Designing an antibody Fv against indole-3-glycerol phosphate synthase

The starting design is an antibody Fv that finds no well-defined position on its target, indole-3-glycerol phosphate synthase (TrpC) from Aeropyrum pernix. Every structure here is modelled, and every verdict on binding is a prediction drawn from those models rather than a measurement.

Target sequence: MRDSFLQKAIASAKDRTSLLEEIAGNCSPKPGRPSLSSSIREWVYRVGGAVIAEYKRCSPSAGAISTLDPVSYVQATRDASAAYSVLTEPNWFCGSIELIPYFARYKPVLAKDFIVSETQIRIAACMGASAALLIMEALTPRELQELAAAASRYGVEVLVETPDASHAVEASRLAPGSIIGVNSRDLKTLRVDYEAMLREVSKAREQLPGEVILVAESGIDSPDKALKAFKAGAQAILVGTAFMKNPQLREKILAELLQIP

Starting design: VH: EVQLVQSGAEVKKPGESLKISCKGSGYSFTSYWIEWVRQMPGKGLEWMGEIDPSDSYTKYEKNFKGQVTISADKSISTAYLQWSSLKASDTAMYYCARGTYWDLSPYYAFDIWGQGTLVTVSS VL: EIVLTQSPGTLSLSPGERATLSCRSSQSLVHDDYNTYLHWYQQKPGQAPRLLIYKVSNRDSGIPDRFSGSGSGTDFTLTISRLEPEDFAVYYCMQGTHYPLTFGGGTKVEIK

This is the structural model for those sequences.
């Protein structure tokens, strides 16, 4: 028998939930958290696209990736970023819920983890997160609906990560008002399928109401790829590794957006 | 010790069906992907597709999708490549290889190769 | 689709010489997990390919120290520091970061 990385991450998240409850206790969501969706819409209005900058210290296969501290990362990225995606998963991504406040002072924060319980959503909001990631492939339709409803009760927006356009449409139906992500990485093989992601974003844009925000995730490491994702119908892109390794990429993406008619 | 053993060379006529095999031994067969690679006479290597033997999840290169079928029988540690109707242009060497080890160290490399199965399709 | 361009097509050298083989990718091969899945295989006449180097610079088990890999992003090199008689073969690069998986066209290292 072989467990997928996703299955291992889900099991770990369930175990972590009990510890998180003990550590965080009766915390309440922070007041005044900015809206992720509003920030994305503002950037789309002003320059035609939005960048969500991901802070990721480690990966499952590479271990430690960067020594760049949260403050330095924010200083390098805030001017070109609509929001931050902050990894809170500790075992494979070297994340922590304690990272959230460093980013939330400046921009809306998407708490990026394997979310399986409303406790995780509440605690992320306690730390200042504006939104939480839900991975459609990790959840049953009922679980997705229940977690999205819980997020709404805590004033937390949801980004639902999906593998294709048909799942994007279903996610929008199961979790109305959510932000919808299309992932360029095959979650089983971890290989990037960027061209498939572009096709699925385009299909999803055609089938979803215009007010639904689409986010292109993973595999975007150049201005050309960013522009193609926006042309395919994404309002936002999620960029991680490329920002950690090439600070100038952020400015290049913005410059390219400003050049497009 | 760890090896992939392929079925023997085949000589076929256009329009005939064919199923060639790749048997893994010396390792947990369901813990690794099986990759299929074509090498046309005098040419380089072409990735055809892959299968996860644990659940039969399959990916194909677009030009081979619908042209071949990749399958596996995990109970006998064997993967298959199959044609319903061979063409002369299918004449090539076909390799199976052990692919990606995803959970801790995804190399995305093909670390063990079968010996190859030569398929000749001629009238 | 990622195109891997290998150069030269043929490299004619004598035993004991250094061989330098190039592989250039049409796009970056850096995965969002920060690894670069660029691999090198050796194929001798009548034989299956053999993994030499995985993830740019890591020798597979049993591969002699004379084989080394380097590079980043889009430009990669396989170096054989001192050719042995058994090293005259065709060498392929392959990328595993993006679907579909693709091989380079190969470099034939032949005796001068």
């Amino acid at each position: 028998m072989r467990d997928s990385f996703l299955q291992k991450a889900i099991a770990s998240a369930k175990d972590r939930t009990s510890l998180l409850e003990e550590i965080a206790g009766n915390c309440s969501p922070k007041p005044g958290r900015p809206s992720l969706s509003s920030s994305i819409r503002e950037w789309v209005y002003r320059v035609g696209g939005a960048v969500i900058a991901e802070y990721k210290r480690c990966s499952p296969s590479a271990g430690a990736i960067s020594t760049l501290d949260p403050v330095s990362y924010v200083q390098a990225t805030r001017d070109a970023s609509a929001a931050y995606s902050v990894l809170t998963e500790p075992n494979w991504f070297c994340g922590s819920i304690e990272l959230i406040p460093y980013f939330a002072r400046y921009k809306p924060v998407l708490a990026k983890d394997f979310i399986v319980s409303e406790t995780q959503i509440r605690i992320a909001a306690c730390m200042g997160a504006s939104a939480a990631l839900l991975i459609m492939e990790a959840l049953t339709p009922r679980e997705l609906q229940e977690l999205a409803a819980a997020a709404s009760r805590y004033g937390v927006e949801v980004l639902v990560e999906t593998p294709d356009a048909s799942h994007a449409v279903e996610a929008s139906r199961l979790a109305p008002g959510s932000i919808i992500g299309v992932n360029s990485r095959d979650l089983k093989t971890l290989r990037v399928d960027y061209e498939a992601m572009l096709r699925e974003v385009s299909k999803a844009r055609e089938q979803l109401p215009g007010e639904v925000i689409l986010v292109a995730e993973s595999g975007i490491d150049s201005p050309d790829k960013a522009l193609k994702a926006f042309k395919a119908g994404a309002q936002a892109i999620l960029v991680g590794t490329a920002f950690m390794k090439n600070p100038q990429l952020r400015e290049k993406i913005l410059a390219e957006l400003l050049q497009i008619p | 010790e760890v090896q992939l053993v392929q079925s023997g060379a085949e000589v076929k006529k256009p329009g005939e069906s064919l199923k060639i095999s790749c048997k893994g031994s010396g390792y947990s067969f369901t813990s690794y992907w099986i990759e299929w690679v074509r090498q046309m006479p005098g040419k380089g290597l072409e990735w055809m597709g892959e299968i996860d033997p644990s659940d039969s999840y399959t990916k194909y290169e677009k030009n081979f999708k619908g042209q071949v079928t990749i399958s596996a029988d995990k109970s006998i540690s064997t993967a298959y490549l199959q044609w319903s109707s061979l063409k002369a242009s299918d004449t090539a060497m076909y390799y199976c290889a052990r692919g990606t080890y995803w959970d801790l160290s995804p190399y995305y490399a093909f670390d063990i190769w079968g010996q190859g199965t030569l398929v000749t399709v001629s009238s | 689709e990622i195109v891997l361009t290998q150069s030269p097509g043929t490299l004619s050298l004598s035993p004991g010489e250094r061989a330098t083989l190039s592989c250039r990718s049409s796009q970056s091969l850096v995965h969002d997990d920060y690894n670069t899945y660029l691999h090198w295989y050796q194929q001798k006449p009548g034989q299956a390919p053999r993994l030499l180097i995985y993830k740019v610079s890591n020798r597979d088990s049993g591969i002699p120290d004379r084989f080394s890999g380097s590079g980043s992003g889009t430009d990669f090199t396989l170096t054989i520091s001192r050719l042995e008689p058994e090293d005259f073969a065709v060498y392929y690069c392959m990328q595993g970061t993006h679907y579909p998986l693709t091989f380079g066209g190969g470099t034939k290292v032949e005796i001068k």

H: and L: mark the binder's heavy and light chains, and residues without a prefix belong to the target. Numbering runs sequentially along each chain. Each variant is built on and compared with the template, the best design so far.

What comes of arginine in place of H:Lys59, lysine in place of H:Tyr107 and tryptophan in place of L:Tyr34?

Result: The variant ranks as poorly as the start. Neither docks reliably, so there are no contacts to compare.

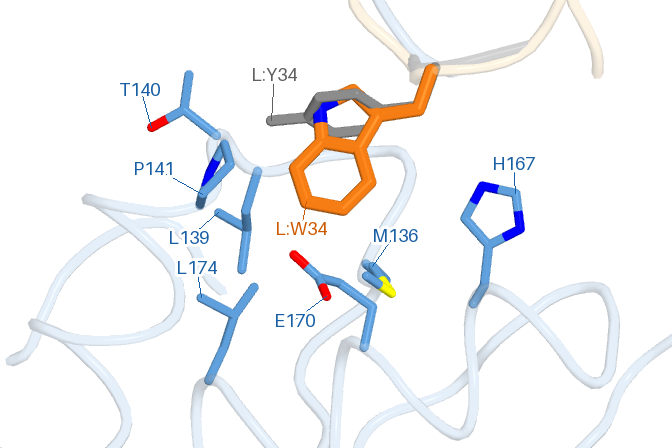
Tryptophan in place of L:Tyr34 near target Leu139, Pro141 and His167, with the old side chain gray, the new one orange and target residues blue. Each close-up shows one of several predicted models, with close polar atoms joined by dashes; a bond that most other predictions lack is treated as absent in the text.

What about aspartate in place of H:Glu50, lysine in place of H:Tyr107 and glycine in place of L:Tyr34?

Result: The ranking is just as poor. The placement is still uncertain, and the start remains the template.

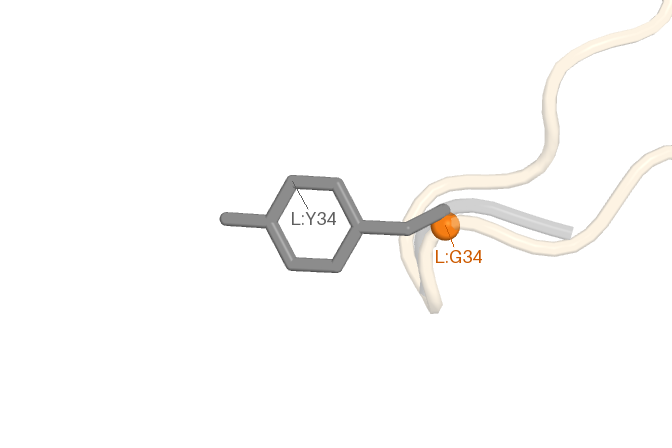
Glycine in place of L:Tyr34.

What does lysine in place of H:Tyr107 do alone?

Result: Predicted affinity rises sharply, and this becomes the template. The Fv now docks in a defined way, with H:Lys107 hydrogen bonding to the backbone of Ser61. Both earlier variants carried this lysine, so their other changes apparently cancel its benefit.

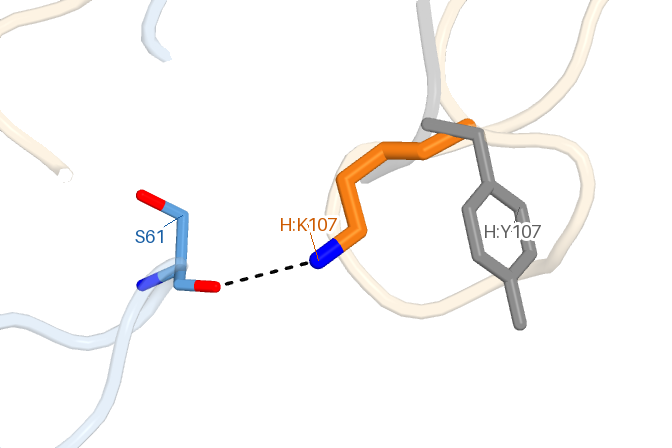
Lysine in place of H:Tyr107, beside target Ser61.

How do phenylalanine in place of H:Tyr57, serine in place of L:Tyr34 and glutamine in place of L:His98 fare?

Result: The variant ranks far lower and loses its defined placement. In the template, H:Tyr57 hydrogen bonds to Asp186 and rests against Lys188, L:Tyr34 lies on Ile65 and Lys245, and L:His98 grazes Val192. Removing the hydroxyl that reaches Asp186 may matter, but no change is isolated.

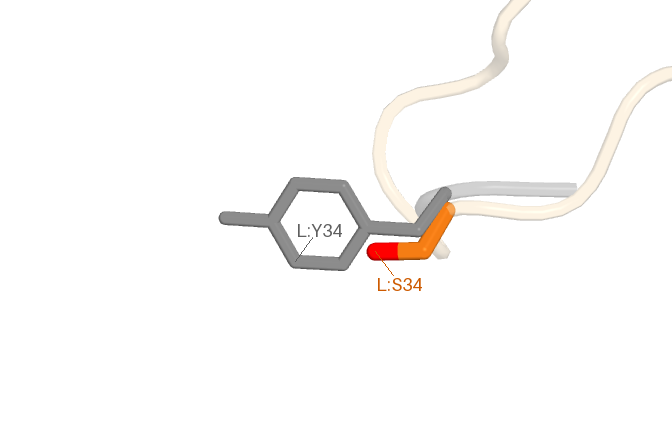
Serine in place of L:Tyr34.

What if glutamate goes in place of both L:Tyr34 and L:His98?

Result: The pair is expected to hurt binding badly, and no reliable docking remains. The old rings met hydrophobic Ile65 and Val192, so two new charges may be hard to accommodate in this template.

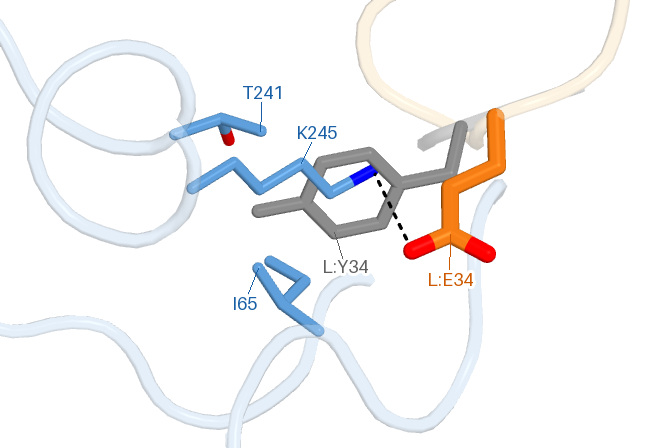
Glutamate in place of L:Tyr34, with target Ile65, Thr241 and Lys245.

What follows from tryptophan in place of both H:Tyr108 and L:Tyr99, with serine in place of L:Tyr34?

Result: Predicted affinity falls steeply, and the placement becomes uncertain. H:Tyr108 and L:Tyr99 each hydrogen bonded to Thr189 and leaned on Arg191. Tryptophan is bulkier and has no hydroxyl, which may spoil that fit, though L:Tyr34's packing goes too.

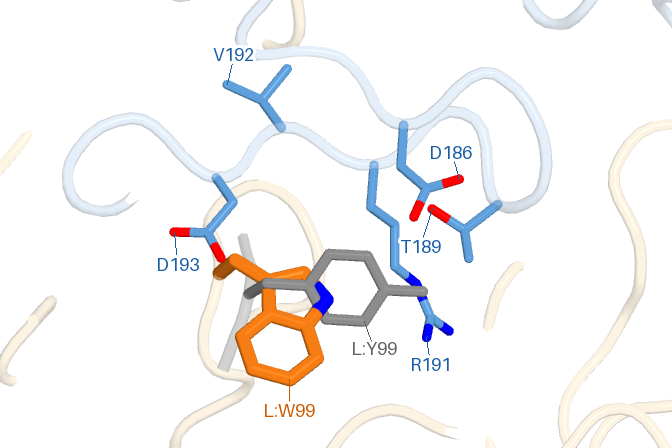
Tryptophan in place of L:Tyr99, with target Thr189, Arg191, Val192 and Asp193.

What about glutamine in place of H:Leu104, tyrosine in place of H:Lys107 and tryptophan in place of L:Asp32?

Result: This is a poorer predicted binder, without a settled position. It gives up a faint touch on Arg2, the lysine's bond to Ser61 and the aspartate's salt bridge with Arg185. Restoring the starting tyrosine plausibly contributes.

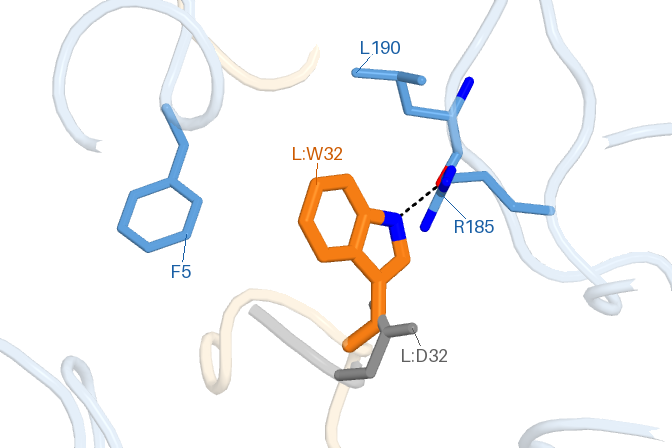
Tryptophan in place of L:Asp32, with target Phe5, Arg185 and Leu190.

How do glutamate in place of H:Ser105, serine in place of L:Tyr34 and aspartate in place of L:Thr97 fare?

Result: Together they are predicted to boost binding, and all three enter the template. L:Ser34 trades the ring's packing for a hydrogen bond to Lys245. L:Asp97 forms a backbone-to-backbone hydrogen bond with Val192, which threonine only brushed, and L:His98 settles against the same valine. H:105 makes no lasting contact before or after. Any of the three may account for the gain, but L:Tyr34 is evidently replaceable.

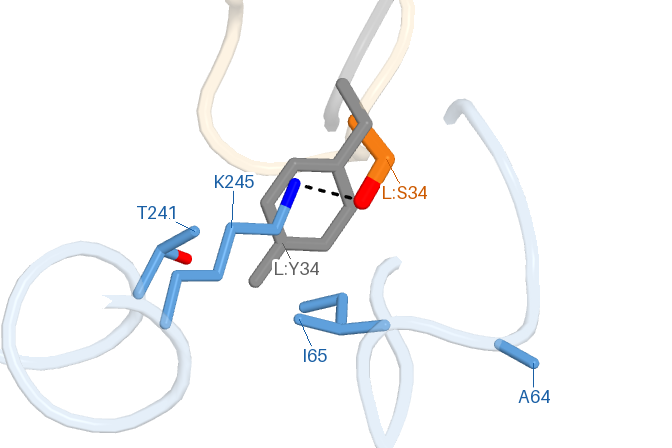
Serine in place of L:Tyr34, with target Ile65, Thr241 and Lys245.

What does glutamine in place of L:Val30 do?

Result: It probably ranks lower and is not kept. Valine had no steady contact, and glutamine only skims Asp221. Nearby, L:Asp32 loses a salt bridge with Lys56, which could explain a decline.

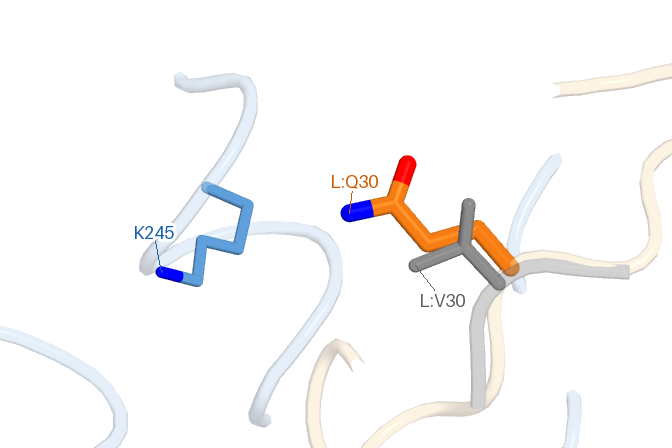
Glutamine in place of L:Val30, with target Lys245.

And glutamate in place of L:Val30, with aspartate in place of H:Ser31?

Result: This is a better predicted binder and becomes the template. L:Glu30 forms a salt bridge with Lys245, which also gains a hydrogen bond from the L:His31 backbone. H:Asp31 only brushes Arg2, as serine did. The new charge pair may outweigh the contacts lost with Arg2, Lys56 and Ser61 elsewhere, although neither change is tested alone.

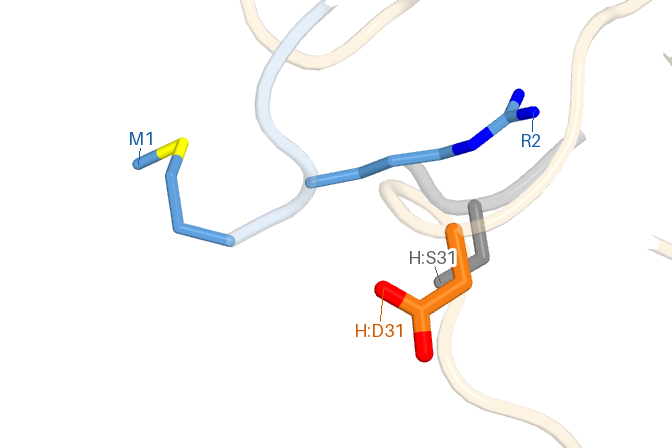
Aspartate in place of H:Ser31, with target Met1 and Arg2.

What happens with glutamine in place of H:Tyr108?

Result: The change is predicted to diminish binding greatly. Glutamine keeps the bond to the Thr189 backbone and adds one to Arg191, but no longer packs against that arginine. Packing on Lys188 and Pro60 also weakens while contacts with Arg2 appear. The ring's broad face seems to supply something an extra hydrogen bond cannot.

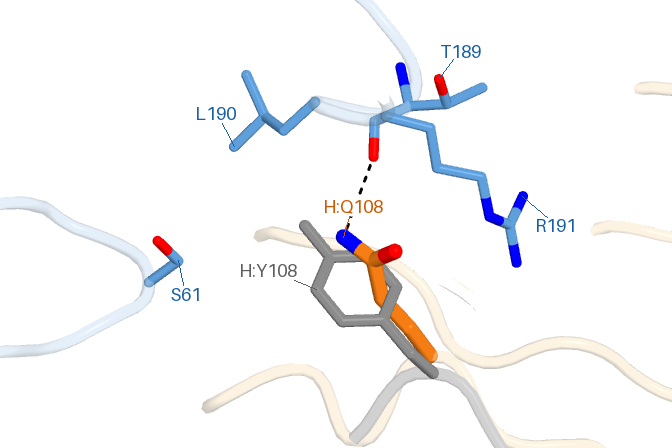
Glutamine in place of H:Tyr108, with target Thr189, Leu190 and Arg191.

What does aspartate in place of H:Ser54 do?

Result: Predicted affinity is about unchanged, and the template stays. Either side chain rests on Met1. Shifts elsewhere, including a salt bridge gained with Arg191 and a hydrogen bond lost with Lys245, seem to balance.

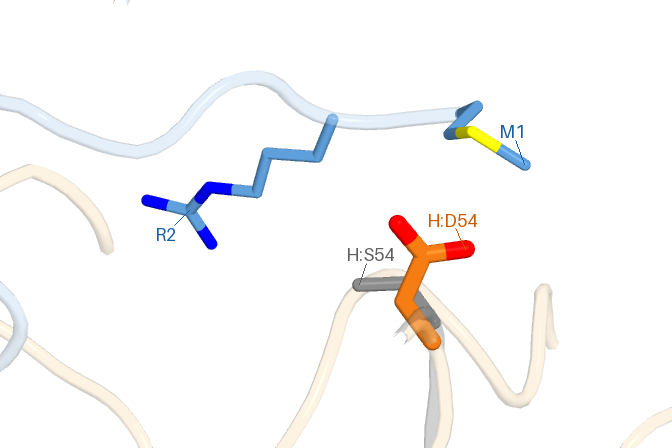
Aspartate in place of H:Ser54, with target Met1 and Arg2.

What comes of glutamate in place of both H:Lys107 and L:Ser34, with tyrosine in place of L:Asp97?

Result: The variant ranks higher and becomes the template. L:Tyr97 keeps the backbone bond to Val192, lies against Arg191 and Val192, and hydrogen bonds to Arg185 and the Leu190 backbone. L:Glu34 packs against Ile65 and bonds to Ser66, whereas serine had come to only graze Lys245. H:Glu107 gives up what was by now a faint touch on Ser61. L:Asp32 switches its salt bridge from Arg185 to Lys56, close to the like-charged Glu54. The new light-chain contacts are the likeliest source of the gain, though no change is isolated.

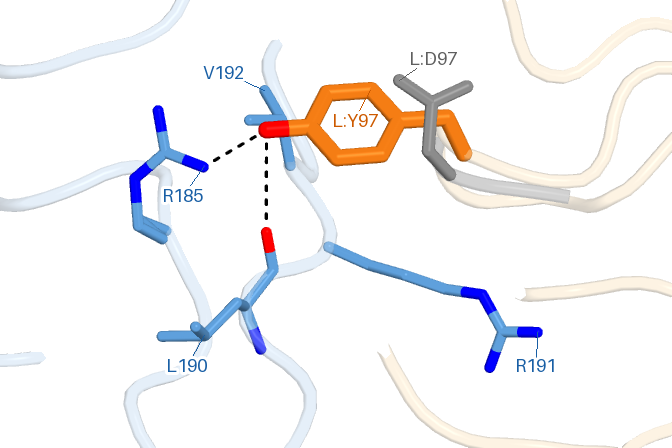
Tyrosine in place of L:Asp97, with target Arg185, Leu190, Arg191 and Val192.

What about phenylalanine in place of L:His31 and glutamate in place of L:Asp33?

Result: Predicted affinity falls. Histidine barely reached Arg185, while phenylalanine lies against Ser59 and Thr241. The longer L:Glu33 loses aspartate's hold on Ser59, Ser61 and Ala62, and the Lys56 salt bridge disappears. The added packing seems not to repay the disturbed polar contacts.

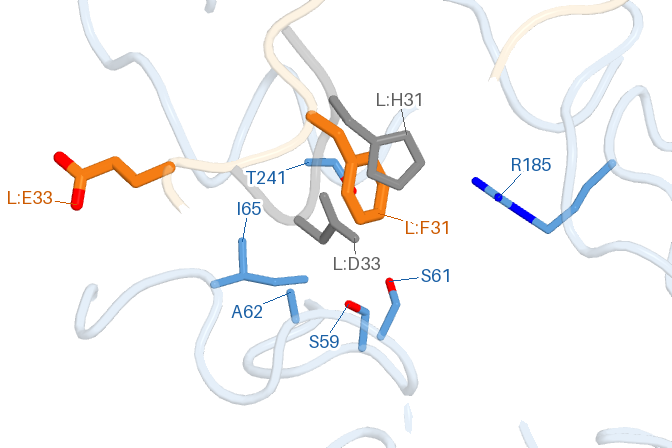
Phenylalanine in place of L:His31 and glutamate in place of L:Asp33, with target Ser59, Ser61, Ala62 and Thr241.

What if aspartate in place of H:Ser54 joins those two changes?

Result: The variant ranks far below the template. The Fv shifts, putting L:Phe31 against Asp221 and Asn246 and H:Asp54 against Arg2. L:Glu33 bonds to Ser61 and Ala62, but H:Trp102 comes away from Phe5, Pro60 and Ser61, probably a costly loss of buried surface.

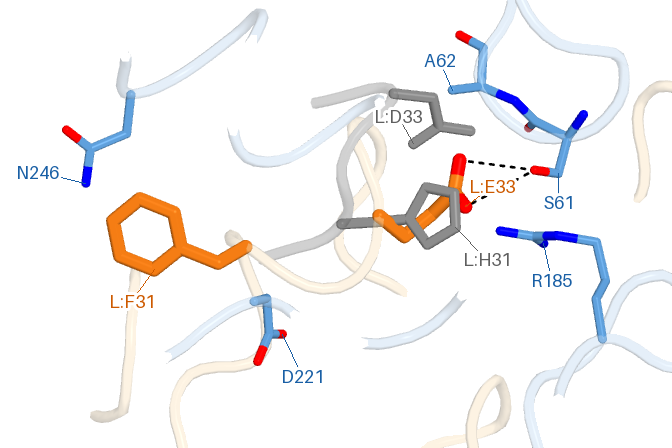
Glutamate in place of L:Asp33 and phenylalanine in place of L:His31, with target Ser61, Ala62, Asp221 and Asn246.

And aspartate in place of H:Ser54 with only phenylalanine in place of L:His31?

Result: This is a much poorer predicted binder. H:Asp54 rests on Met1, and L:Phe31 meets Asp221, an awkward partner for a nonpolar ring. H:Trp102 again leaves Phe5 and Pro60, and H:Asp52 loses its salt bridge with Lys188. New contacts with Arg2 apparently do not compensate.

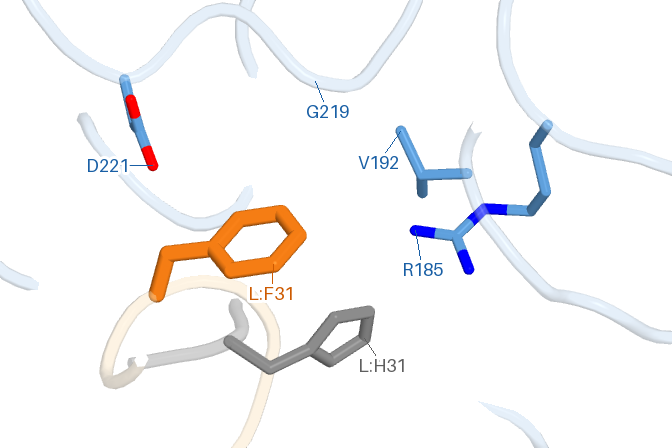
Phenylalanine in place of L:His31, with target Arg185, Gly219 and Asp221.

What does aspartate in place of H:Ser54 do alone on this template?

Result: It ranks about level and is not kept. A light touch on Met1 gives way to a hydrogen bond with the Arg2 backbone. The level outcome points to L:Phe31, alone or in combination, as the liability in the preceding variants. H:Trp102 loses its packing here too, perhaps offset by new contacts with Lys188 and Arg191, so that loss cannot by itself explain the earlier drops.

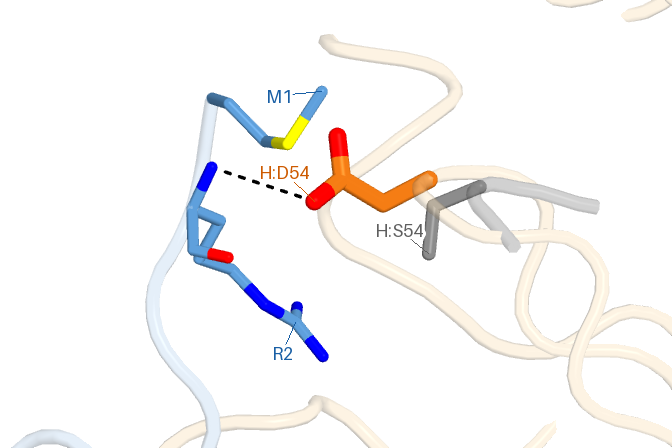
Aspartate in place of H:Ser54, beside target Met1 and Arg2.

How do tyrosine in place of L:Gly96 and valine in place of L:Tyr99 fare?

Result: They are expected to hurt binding severely, leaving no dependable docking. The glycine's backbone bonded to Arg191, while L:Tyr99 engaged Thr189 and the stretch from Arg191 to Asp193. A ring may not fit where glycine sat, and valine lacks tyrosine's reach and hydroxyl. Either could be responsible.

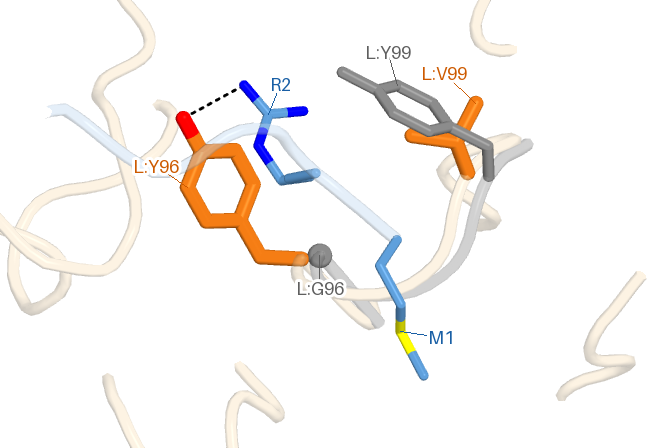
Valine in place of L:Tyr99 and tyrosine in place of L:Gly96, with the old binder overlaid on the new pose and target Met1 and Arg2 drawn.

The best design overall ranks far above the start and carries H:Asp31, H:Glu105, H:Glu107, L:Glu30, L:Glu34 and L:Tyr97.

Final design: VH: EVQLVQSGAEVKKPGESLKISCKGSGYSFTDYWIEWVRQMPGKGLEWMGEIDPSDSYTKYEKNFKGQVTISADKSISTAYLQWSSLKASDTAMYYCARGTYWDLEPEYAFDIWGQGTLVTVSS VL: EIVLTQSPGTLSLSPGERATLSCRSSQSLEHDDENTYLHWYQQKPGQAPRLLIYKVSNRDSGIPDRFSGSGSGTDFTLTISRLEPEDFAVYYCMQGYHYPLTFGGGTKVEIK

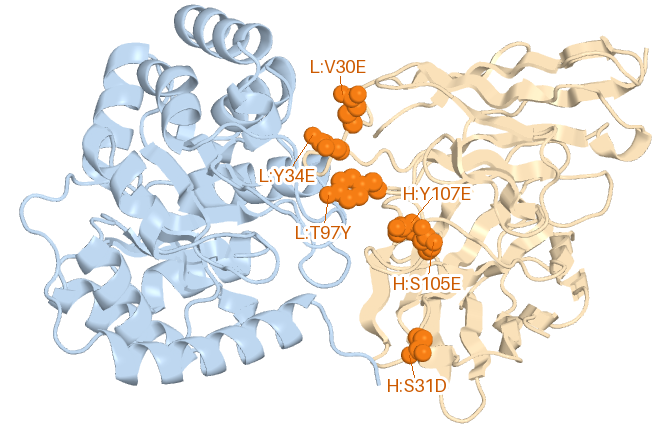
The whole final complex, with the target pale blue, the binder pale orange and side chains that differ from the start as orange spheres.

What does this target want from a binder?

The predictions favor tyrosines along the target loop from Arg185 to Asp193. H:Tyr57, H:Tyr108, L:Tyr97 and L:Tyr99 each combine packing with hydrogen bonding, and the case is most direct for H:Tyr108. Matched charges surround them: H:Glu50 with Arg191, H:Asp52 and H:Asp55 with Lys188, and H:Lys59 with Asp186. Alongside, H:Trp102 covers Phe5, Pro60 and Leu190, and H:Asp103 pairs with Arg2.

They also favor an acidic, hydrogen-bonding first light-chain loop, with L:Asp32 at Lys56, L:Asp33 at Ser61 and L:Glu34 at Ser66. Context matters, since L:Glu34 appears in both a losing and a winning combination, and H:Lys107 first establishes the docking yet later proves replaceable.

The predictions argue against glutamine at H:108, phenylalanine at L:31 and probably glutamine at L:30. From combined changes only, they also discourage replacing H:Tyr57 or L:Tyr99 and adding bulk at L:Gly96 or L:Asp32. Extra contacts with Met1 and Arg2 bring no evident predicted gain.